Engineer: The target is a type I antifreeze protein from Brucellaceae, or possibly one domain of it.

Target sequence: MADPKFYLGMGCSSAVTYDELLPLAEEALTKGGCSRPDGIATLSTKRGNPAWVQLAVHYGCELRFFDASRLEDETPRLNSPSQETFKAVGCHGVAEAAALAAAGPNGHLVVGKIASARSTAALAMVPTFPL

Starting minibinder, 66 residues: NMSEEEKKEEIKAKKELLNILFDIYVKVKKIADASGDSEEMRKIRKYLDALNEYIFEIYREIKELQ

Here is the predicted structure of the unmutated complex.
């Protein structure tokens, strides 16, 4: 097995700052035993906040946005589905679903949802195989 | 065609520009959010949206050089 890839999924309130996102991202990566994700993913409505580009530049990784309907496809794989989240944004989880969507069908959560005051994070891992 | 050293310097310059743009965005948004004028707020938010699109363009340029 080649080195696995790690995908950080995050959710947040609309007014979140980079200074709020970074500590939670670090916590998720530490819990997952990894220093840098291969990608960061979040809900597409968050594209209007440049803090996401700032976070991706900090880690030197890919940045992906998924709409709520795509994230809802991940609901069977969530550790922590939330009806309140569904009412607010149209999917039952953002952080876990974004991590899983970025990791793909062979990925799995290695860090379930963790939270700060205005953000959530989760980490998925996907094994890679030589061709 | 750029050498690896030229790519590295270009990436560094673009990251420095991004750091300036992040700071400008945050400061302007904070002032706009405190203004209380919805017409003024809407106009400033339109400019902030354009700044965010420029930030994304610079980010894409960095990724293409890497």
């Amino acid at each position: 097995m080649a080195d696995p890839k790690f995908y950080l999924g995050m959710g947040c309130s609309s007014a979140v700052t980079y200074d709020e996102l970074l500590p939670l991202a670090e916590e998720a990566l530490t819990k997952g035993g990894c220093s840098r994700p291969d990608g960061i993913a979040t809900l597409s409505t968050k594209r209007g906040n440049p803090a996401w580009v700032q976070l991706a530049v900090h880690y030197g990784c890919e940045l992906r946005f998924f709409d709520a309907s795509r994230l809802e496809d991940e609901t069977p794989r969530l550790n922590s589905p939330s009806q309140e989240t569904f009412k607010a944004v149209g999917c039952h989880g953002v952080a876990e679903a974004a991590a899983l969507a970025a990791a793909g069908p062979n990925g799995h959560l290695v860090v379930g949802k963790i939270a700060s005051a205005r953000s959530t994070a989760a980490l998925a891992m996907v094994p890679t195989f030589p061709l | 065609n750029m050498s690896e050293e030229e790519k590295k310097e270009e990436i560094k310059a673009k990251k420095e520009l991004l750091n300036i743009l992040f700071d400008i965005y945050v400061k302007v948004k904070k002032i706009a959010d405190a203004s209380g004028d919805s017409e003024e707020m809407r106009k400033i938010r339109k400019y902030l949206d354009a700044l965010n699109e420029y930030i994304f363009e610079i980010y894409r340029e960095i990724k293409e050089l890497q």

Where does the binder sit?

Analyst: Two of its helices cover the target's largely helical stretch from R47 to V57, plus nearby C61, L63 and F65. Binder helix 1 contributes K15, F22 and Y25, and helix 2 contributes N52, E53, I55, F56 and Y59. All structures and binding outcomes here are computed, not measured.

Engineer: Suppose the first round swaps K15W into the binder. Is that an upgrade for binding?

Analyst: No, a large predicted downgrade. K15 rests against target V57, and with tryptophan no reliable binding arrangement emerges. The rigid ring may not fit where a flexible chain does. The start remains the running best.

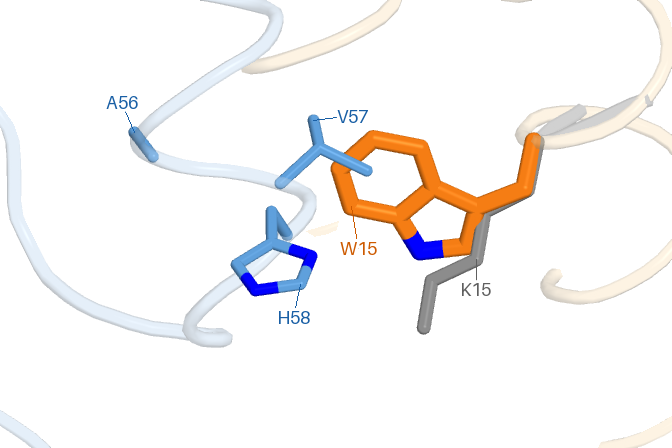
K15W near target A56, V57 and H58, with the old side chain gray, the new one orange and target residues blue. Throughout, dashed lines are the polar contacts of just the one model drawn; the description keeps to bonds found in a majority of the models.

Engineer: What happens to binding in the F56Y variant?

Analyst: It likely goes up. The ring keeps target R47, V53 and F65, gives up target L63 and gains a hydrogen bond to the R47 backbone. The added hydroxyl plausibly anchors a ring that already fits. Binder N52 also reaches target P50, and this becomes the running best.

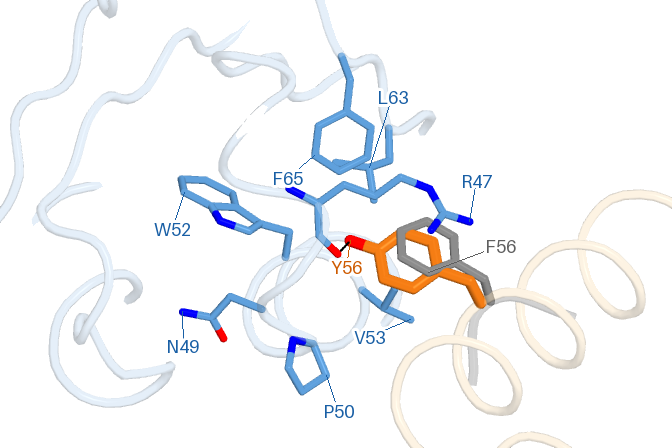
F56Y among target R47, V53, L63 and F65.

Engineer: Does E53K+Y56Q reduce the binder's hold on the target?

Analyst: Yes, the predicted hold falls sharply, with no dependable placement. E53 has no stable contact in the running best, while Y56 has several. Losing that ring could be responsible, as could a positive lysine near target R47. Neither mutation is kept.

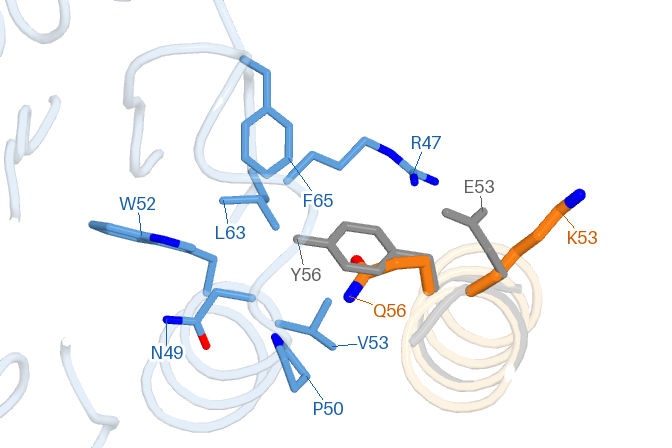
E53K+Y56Q with target R47, V53 and F65.

Engineer: Would F22Q+N52M+I55W be an upgrade?

Analyst: No, a large predicted downgrade, so it is dropped. The original residues cover target R47, G48, P50, V53 and Q54. Their replacements all meet target F129, as the binder docks differently. The original fit appears disrupted, though no single mutation can be blamed.

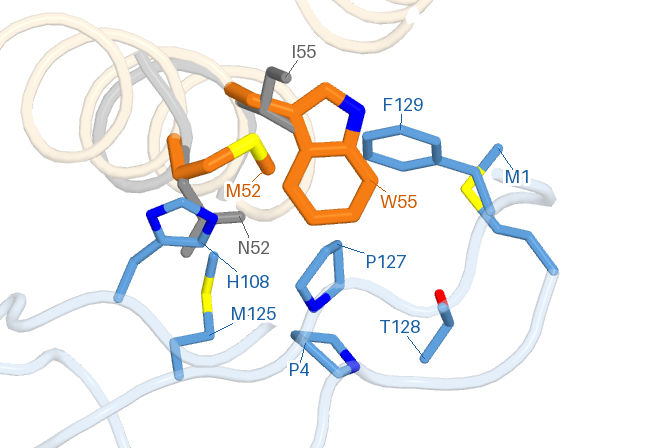
N52M+I55W with target P4, H108, M125 and F129.

Engineer: What happens to binding with F22W+Y56F?

Analyst: It likely drops steeply, and the running best stands. F22 lies against target V53 and Q54, and Y56 bonds to target R47, but neither replacement keeps a lasting contact. Phenylalanine at 56 packs well in the start, which casts suspicion on the bulky W22 without isolating it.

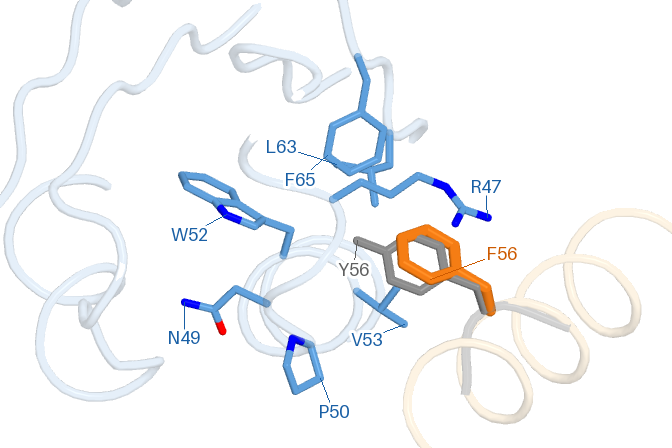
Y56F beside target R47, V53 and F65.

Engineer: Does Y25N+K63N weaken the hold?

Analyst: Yes, the modelled hold is much weaker, so both are discarded. Position 25 still meets target P50, while 63 loses only a glancing touch on target C61 and E62. The contacts hardly explain so large a loss, though an aromatic ring may cover proline better than a small amide.

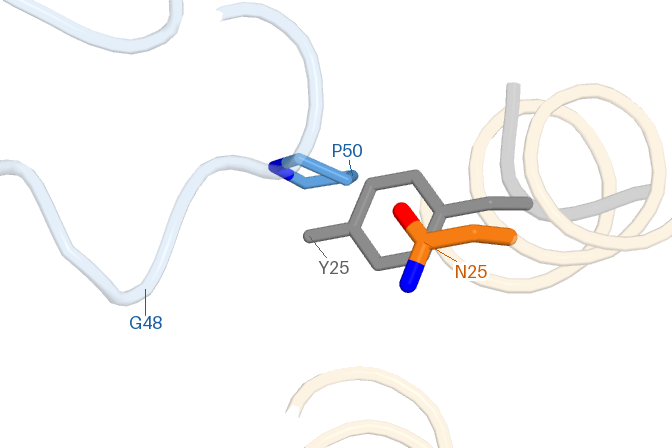
Y25N beside target G48 and P50.

Engineer: Suppose someone swaps in I55V+K63W. Is that an upgrade?

Analyst: No, a predicted downgrade, and it is not kept. The shorter valine retains target V53 but loses P50. W63 settles against target C61 and E62, while binder Y59 trades contact with target V57 for a backbone hydrogen bond to target L63. The lost packing may outweigh the gains.

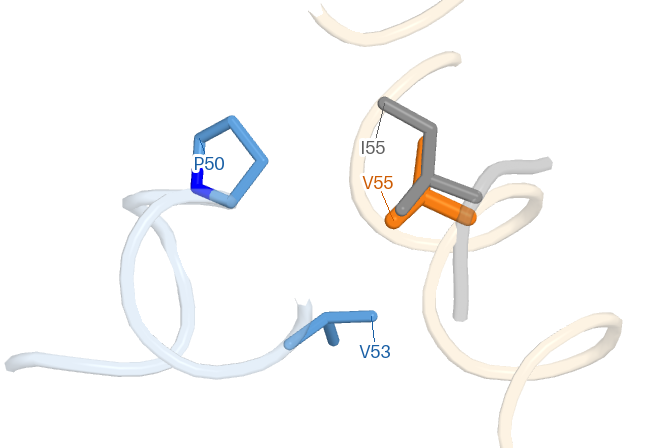
I55V beside target P50 and V53.

Engineer: How does binding respond to F22Y+Y25W?

Analyst: It likely goes up, making this the running best. Position 22 leaves target V53, keeps Q54 and adds Y18, P50 and A51, with a hydrogen bond to the target's Y18 backbone. W25 stays on target P50. Elsewhere, binder L18 meets target V53, and binder N19 and Y56 bond to target Q54 and the N49 backbone, respectively. Both the hydroxyl and the broader ring may help.

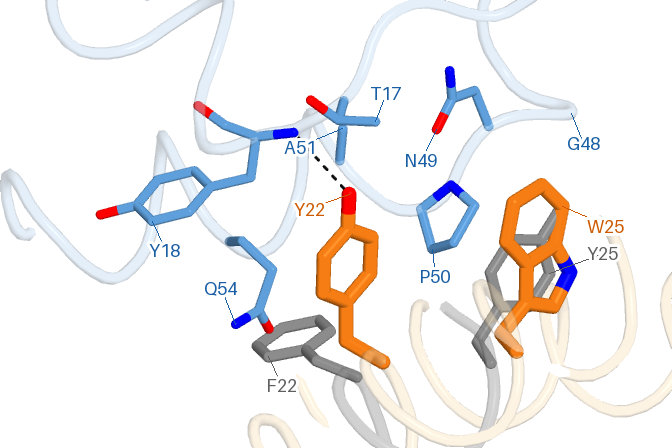
F22Y+Y25W with target Y18, P50, A51 and Q54.

Engineer: Does K15R+E53H loosen the hold?

Analyst: Yes, the expected hold is far weaker, with no trustworthy pose. The running best, which stays, has K15 against target V57 and now an E53 salt bridge to target R47. Arginine's broader tip or the missing negative charge could matter, but this round cannot separate them.

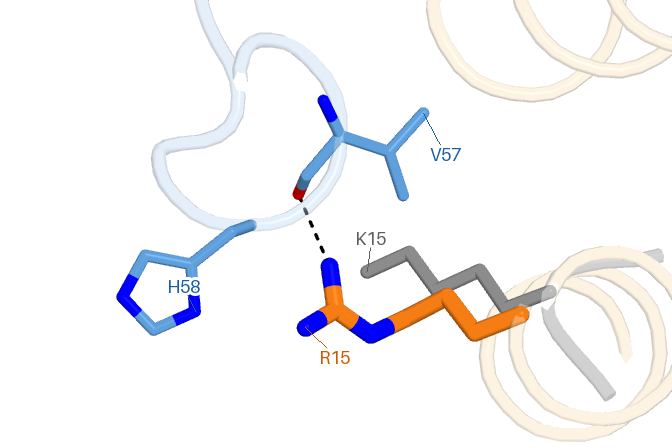
K15R near target V57 and H58.

Engineer: Would swapping in L18V+Y22R+Y59N be an upgrade?

Analyst: No, a large computed downgrade, and all three are dropped. Position 18 loses target V53, and the binder shifts, with R22 and N59 bonding to the target backbone at G32 and K31. Removing two tyrosines probably strips away much of the packing that holds it in place.

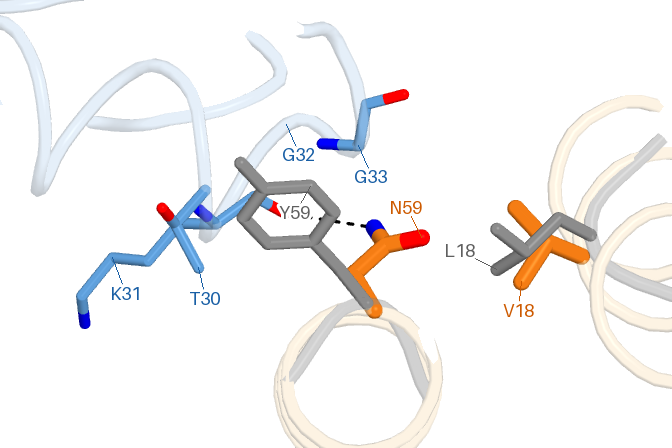
L18V+Y59N with target T30, K31, G32 and G33.

Engineer: What happens to binding in the S35N variant?

Analyst: It likely stays put. This binder loop position makes no persistent target contact with either polar side chain, so the running best keeps serine.

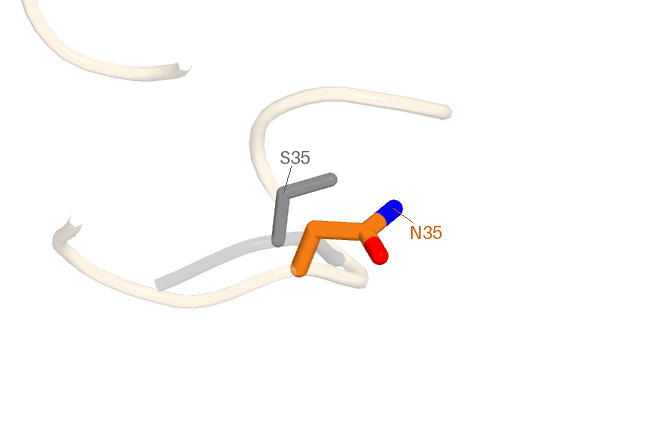
S35N, with no target residue close enough to draw.

Engineer: Does L51M+R60D+K63M reduce the hold?

Analyst: No, the predicted hold becomes firmer, and all three helix 2 mutations carry forward. Binder R60 sits near the similarly positive target R47, so aspartate may relieve repulsion without making a contact itself. Position 51 stays off the target, 63 still only grazes target C61 and E62, and binder E53 loses its salt bridge. Charge relief is plausible, but no variant isolates it.

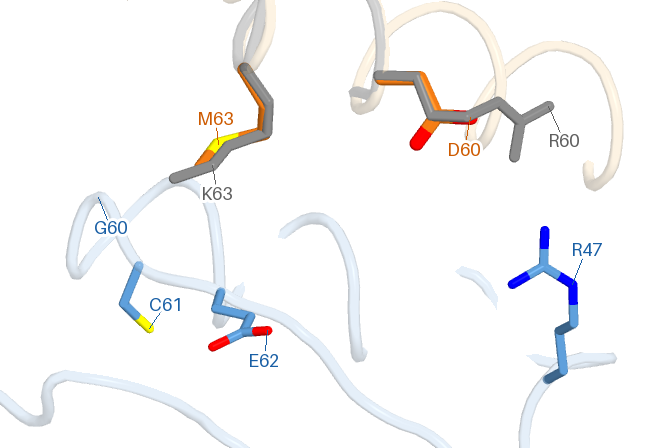
R60D+K63M with target R47, C61 and E62.

Engineer: Suppose Y59R goes in. Is that an upgrade?

Analyst: No, a large predicted downgrade, leaving no convincing pose. Y59 lies across target V53, A56, V57 and L63 and bonds to the target backbone at C61 and L63. A flexible, charged arginine probably suits that nonpolar patch poorly. Tyrosine stays.

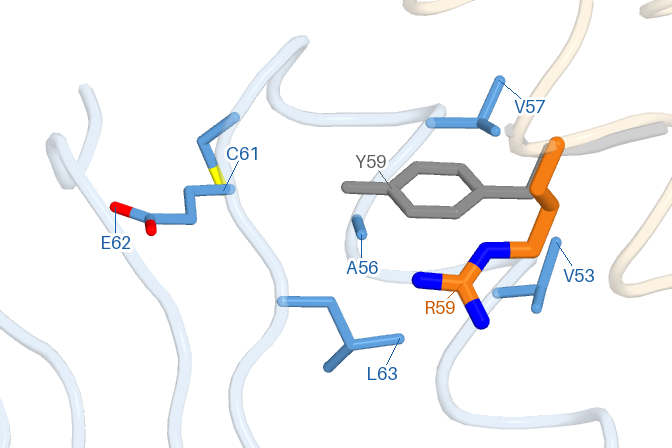
Y59R among target V53, A56, V57 and L63.

Engineer: What does K27R do to binding?

Analyst: It likely changes little. Neither positive side chain engages the target from this helix 1 position. Binder W25 loses a contact it has by now with target N49, at no evident cost. The running best is unchanged.

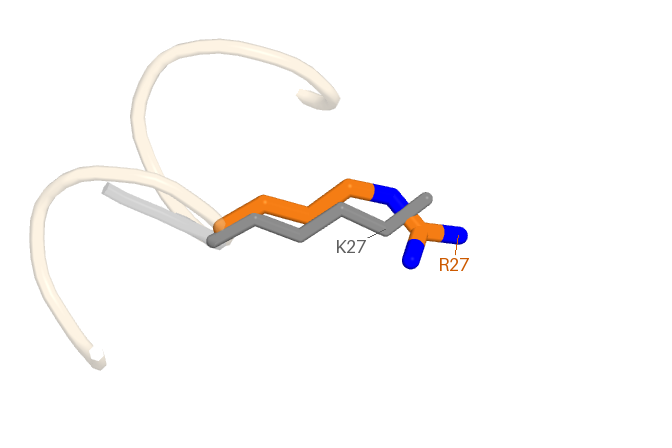
K27R, with no target residue within drawing distance.

Engineer: Does V26L+N52D+M63K weaken the hold?

Analyst: Yes, the modelled hold is reduced, so the set is dropped. L26 makes fuller contact with target T17, but D52 keeps only target G48, losing P50 and the R47 backbone bond. Aspartate lacks asparagine's hydrogen bond donor, which may explain that loss. Position 63 also loses its faint contacts, and binder W25 loses target N49.

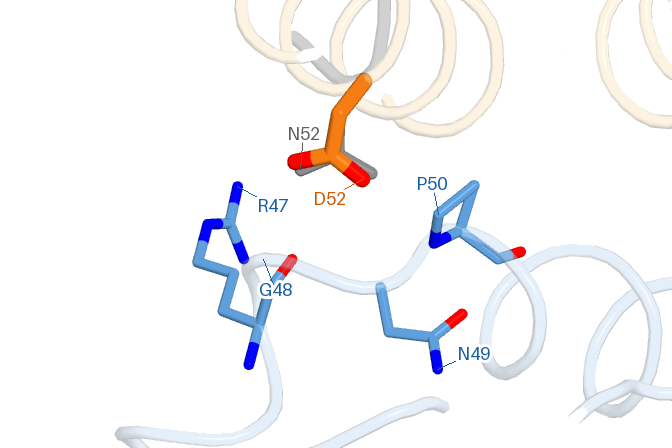
N52D beside target R47, G48 and P50.

Engineer: Would L18F+Y59W be an upgrade?

Analyst: No, a large predicted downgrade, and neither is kept. F18 extends from target V53 to Q54 and V57, but binder N19 loses its bond to Q54. W59 still covers much of the nonpolar patch, yet loses target L63 and both backbone bonds. Extra bulk seems a poor trade for those hydrogen bonds.

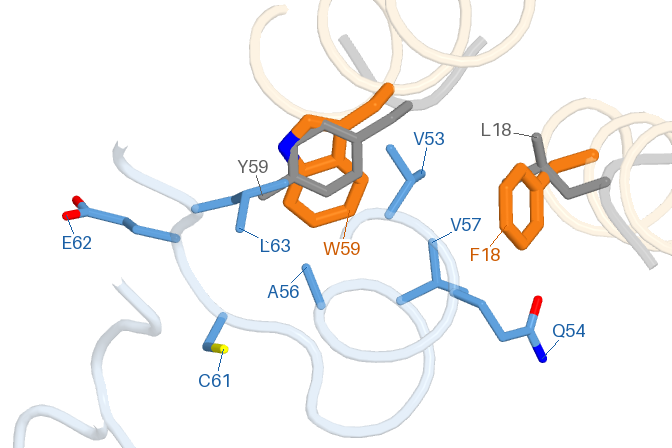
L18F+Y59W with target V53, Q54, V57, C61 and L63.

Engineer: What happens to binding with Y22F+Y59H?

Analyst: It likely goes down, so the running best stands. Without its hydroxyl, position 22 loses the bond to target Y18 and returns to target V53 and Q54. The smaller H59 keeps target V53, A56 and the C61 bond, but loses V57 and L63. Binder L18, N19 and W25 each shed a contact too. Either mutation could contribute.

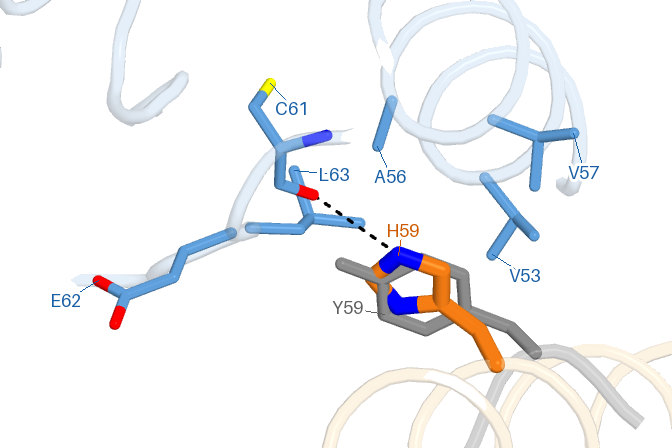
Y59H among target V53, A56, V57, C61 and L63.

Engineer: Does L18F+N52S+Y59E reduce the hold?

Analyst: Yes, the predicted hold is greatly reduced, and the binder has no reliable placement. Glutamate would bring a charge to the nonpolar patch under Y59, serine may fall short of the target's R47 backbone, and F18 adds bulk by target V53. Their separate effects are unknown, and none is kept.

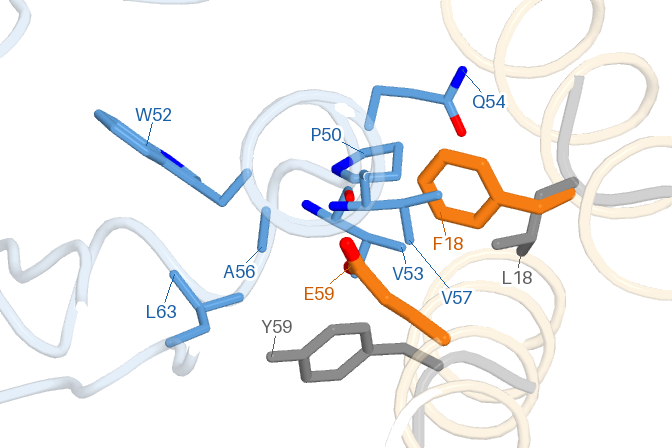
L18F+Y59E with target V53, A56, V57 and L63.

Engineer: Which design is best overall?

Analyst: The one carrying F22Y+Y25W+L51M+F56Y+R60D+K63M. It is predicted to bind far better than the start, with a confidently modelled interface.

Final sequence: NMSEEEKKEEIKAKKELLNILYDIWVKVKKIADASGDSEEMRKIRKYLDAMNEYIYEIYDEIMELQ

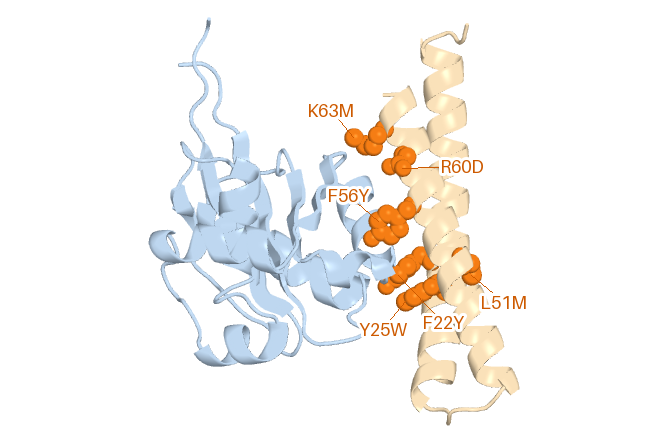
The whole final complex, with the target pale blue, the binder pale orange and side chains that differ from the start as orange spheres.

Engineer: What does this target want from a binder?

Analyst: The predictions favor tyrosines at binder positions 22, 56 and 59, each combining ring packing with hydrogen bonding to the target backbone. Single mutations support that choice at 56 and 59, while the evidence at 22 comes from combinations. Around them, the favored design has an aromatic ring at 25 over target P50, isoleucine at 55 spanning target P50 and V53, leucine at 18 on target V53, and lysine at 15 along target V57. Asparagines at 19 and 52 bond to target Q54 and the R47 backbone.

The predictions disfavor tryptophan at 15 and charged side chains at 59. Less certainly, since those mutations come in groups, they argue against tryptophan at 22, 55 or 59, small polar replacements for the interface rings, and positive charge near target R47.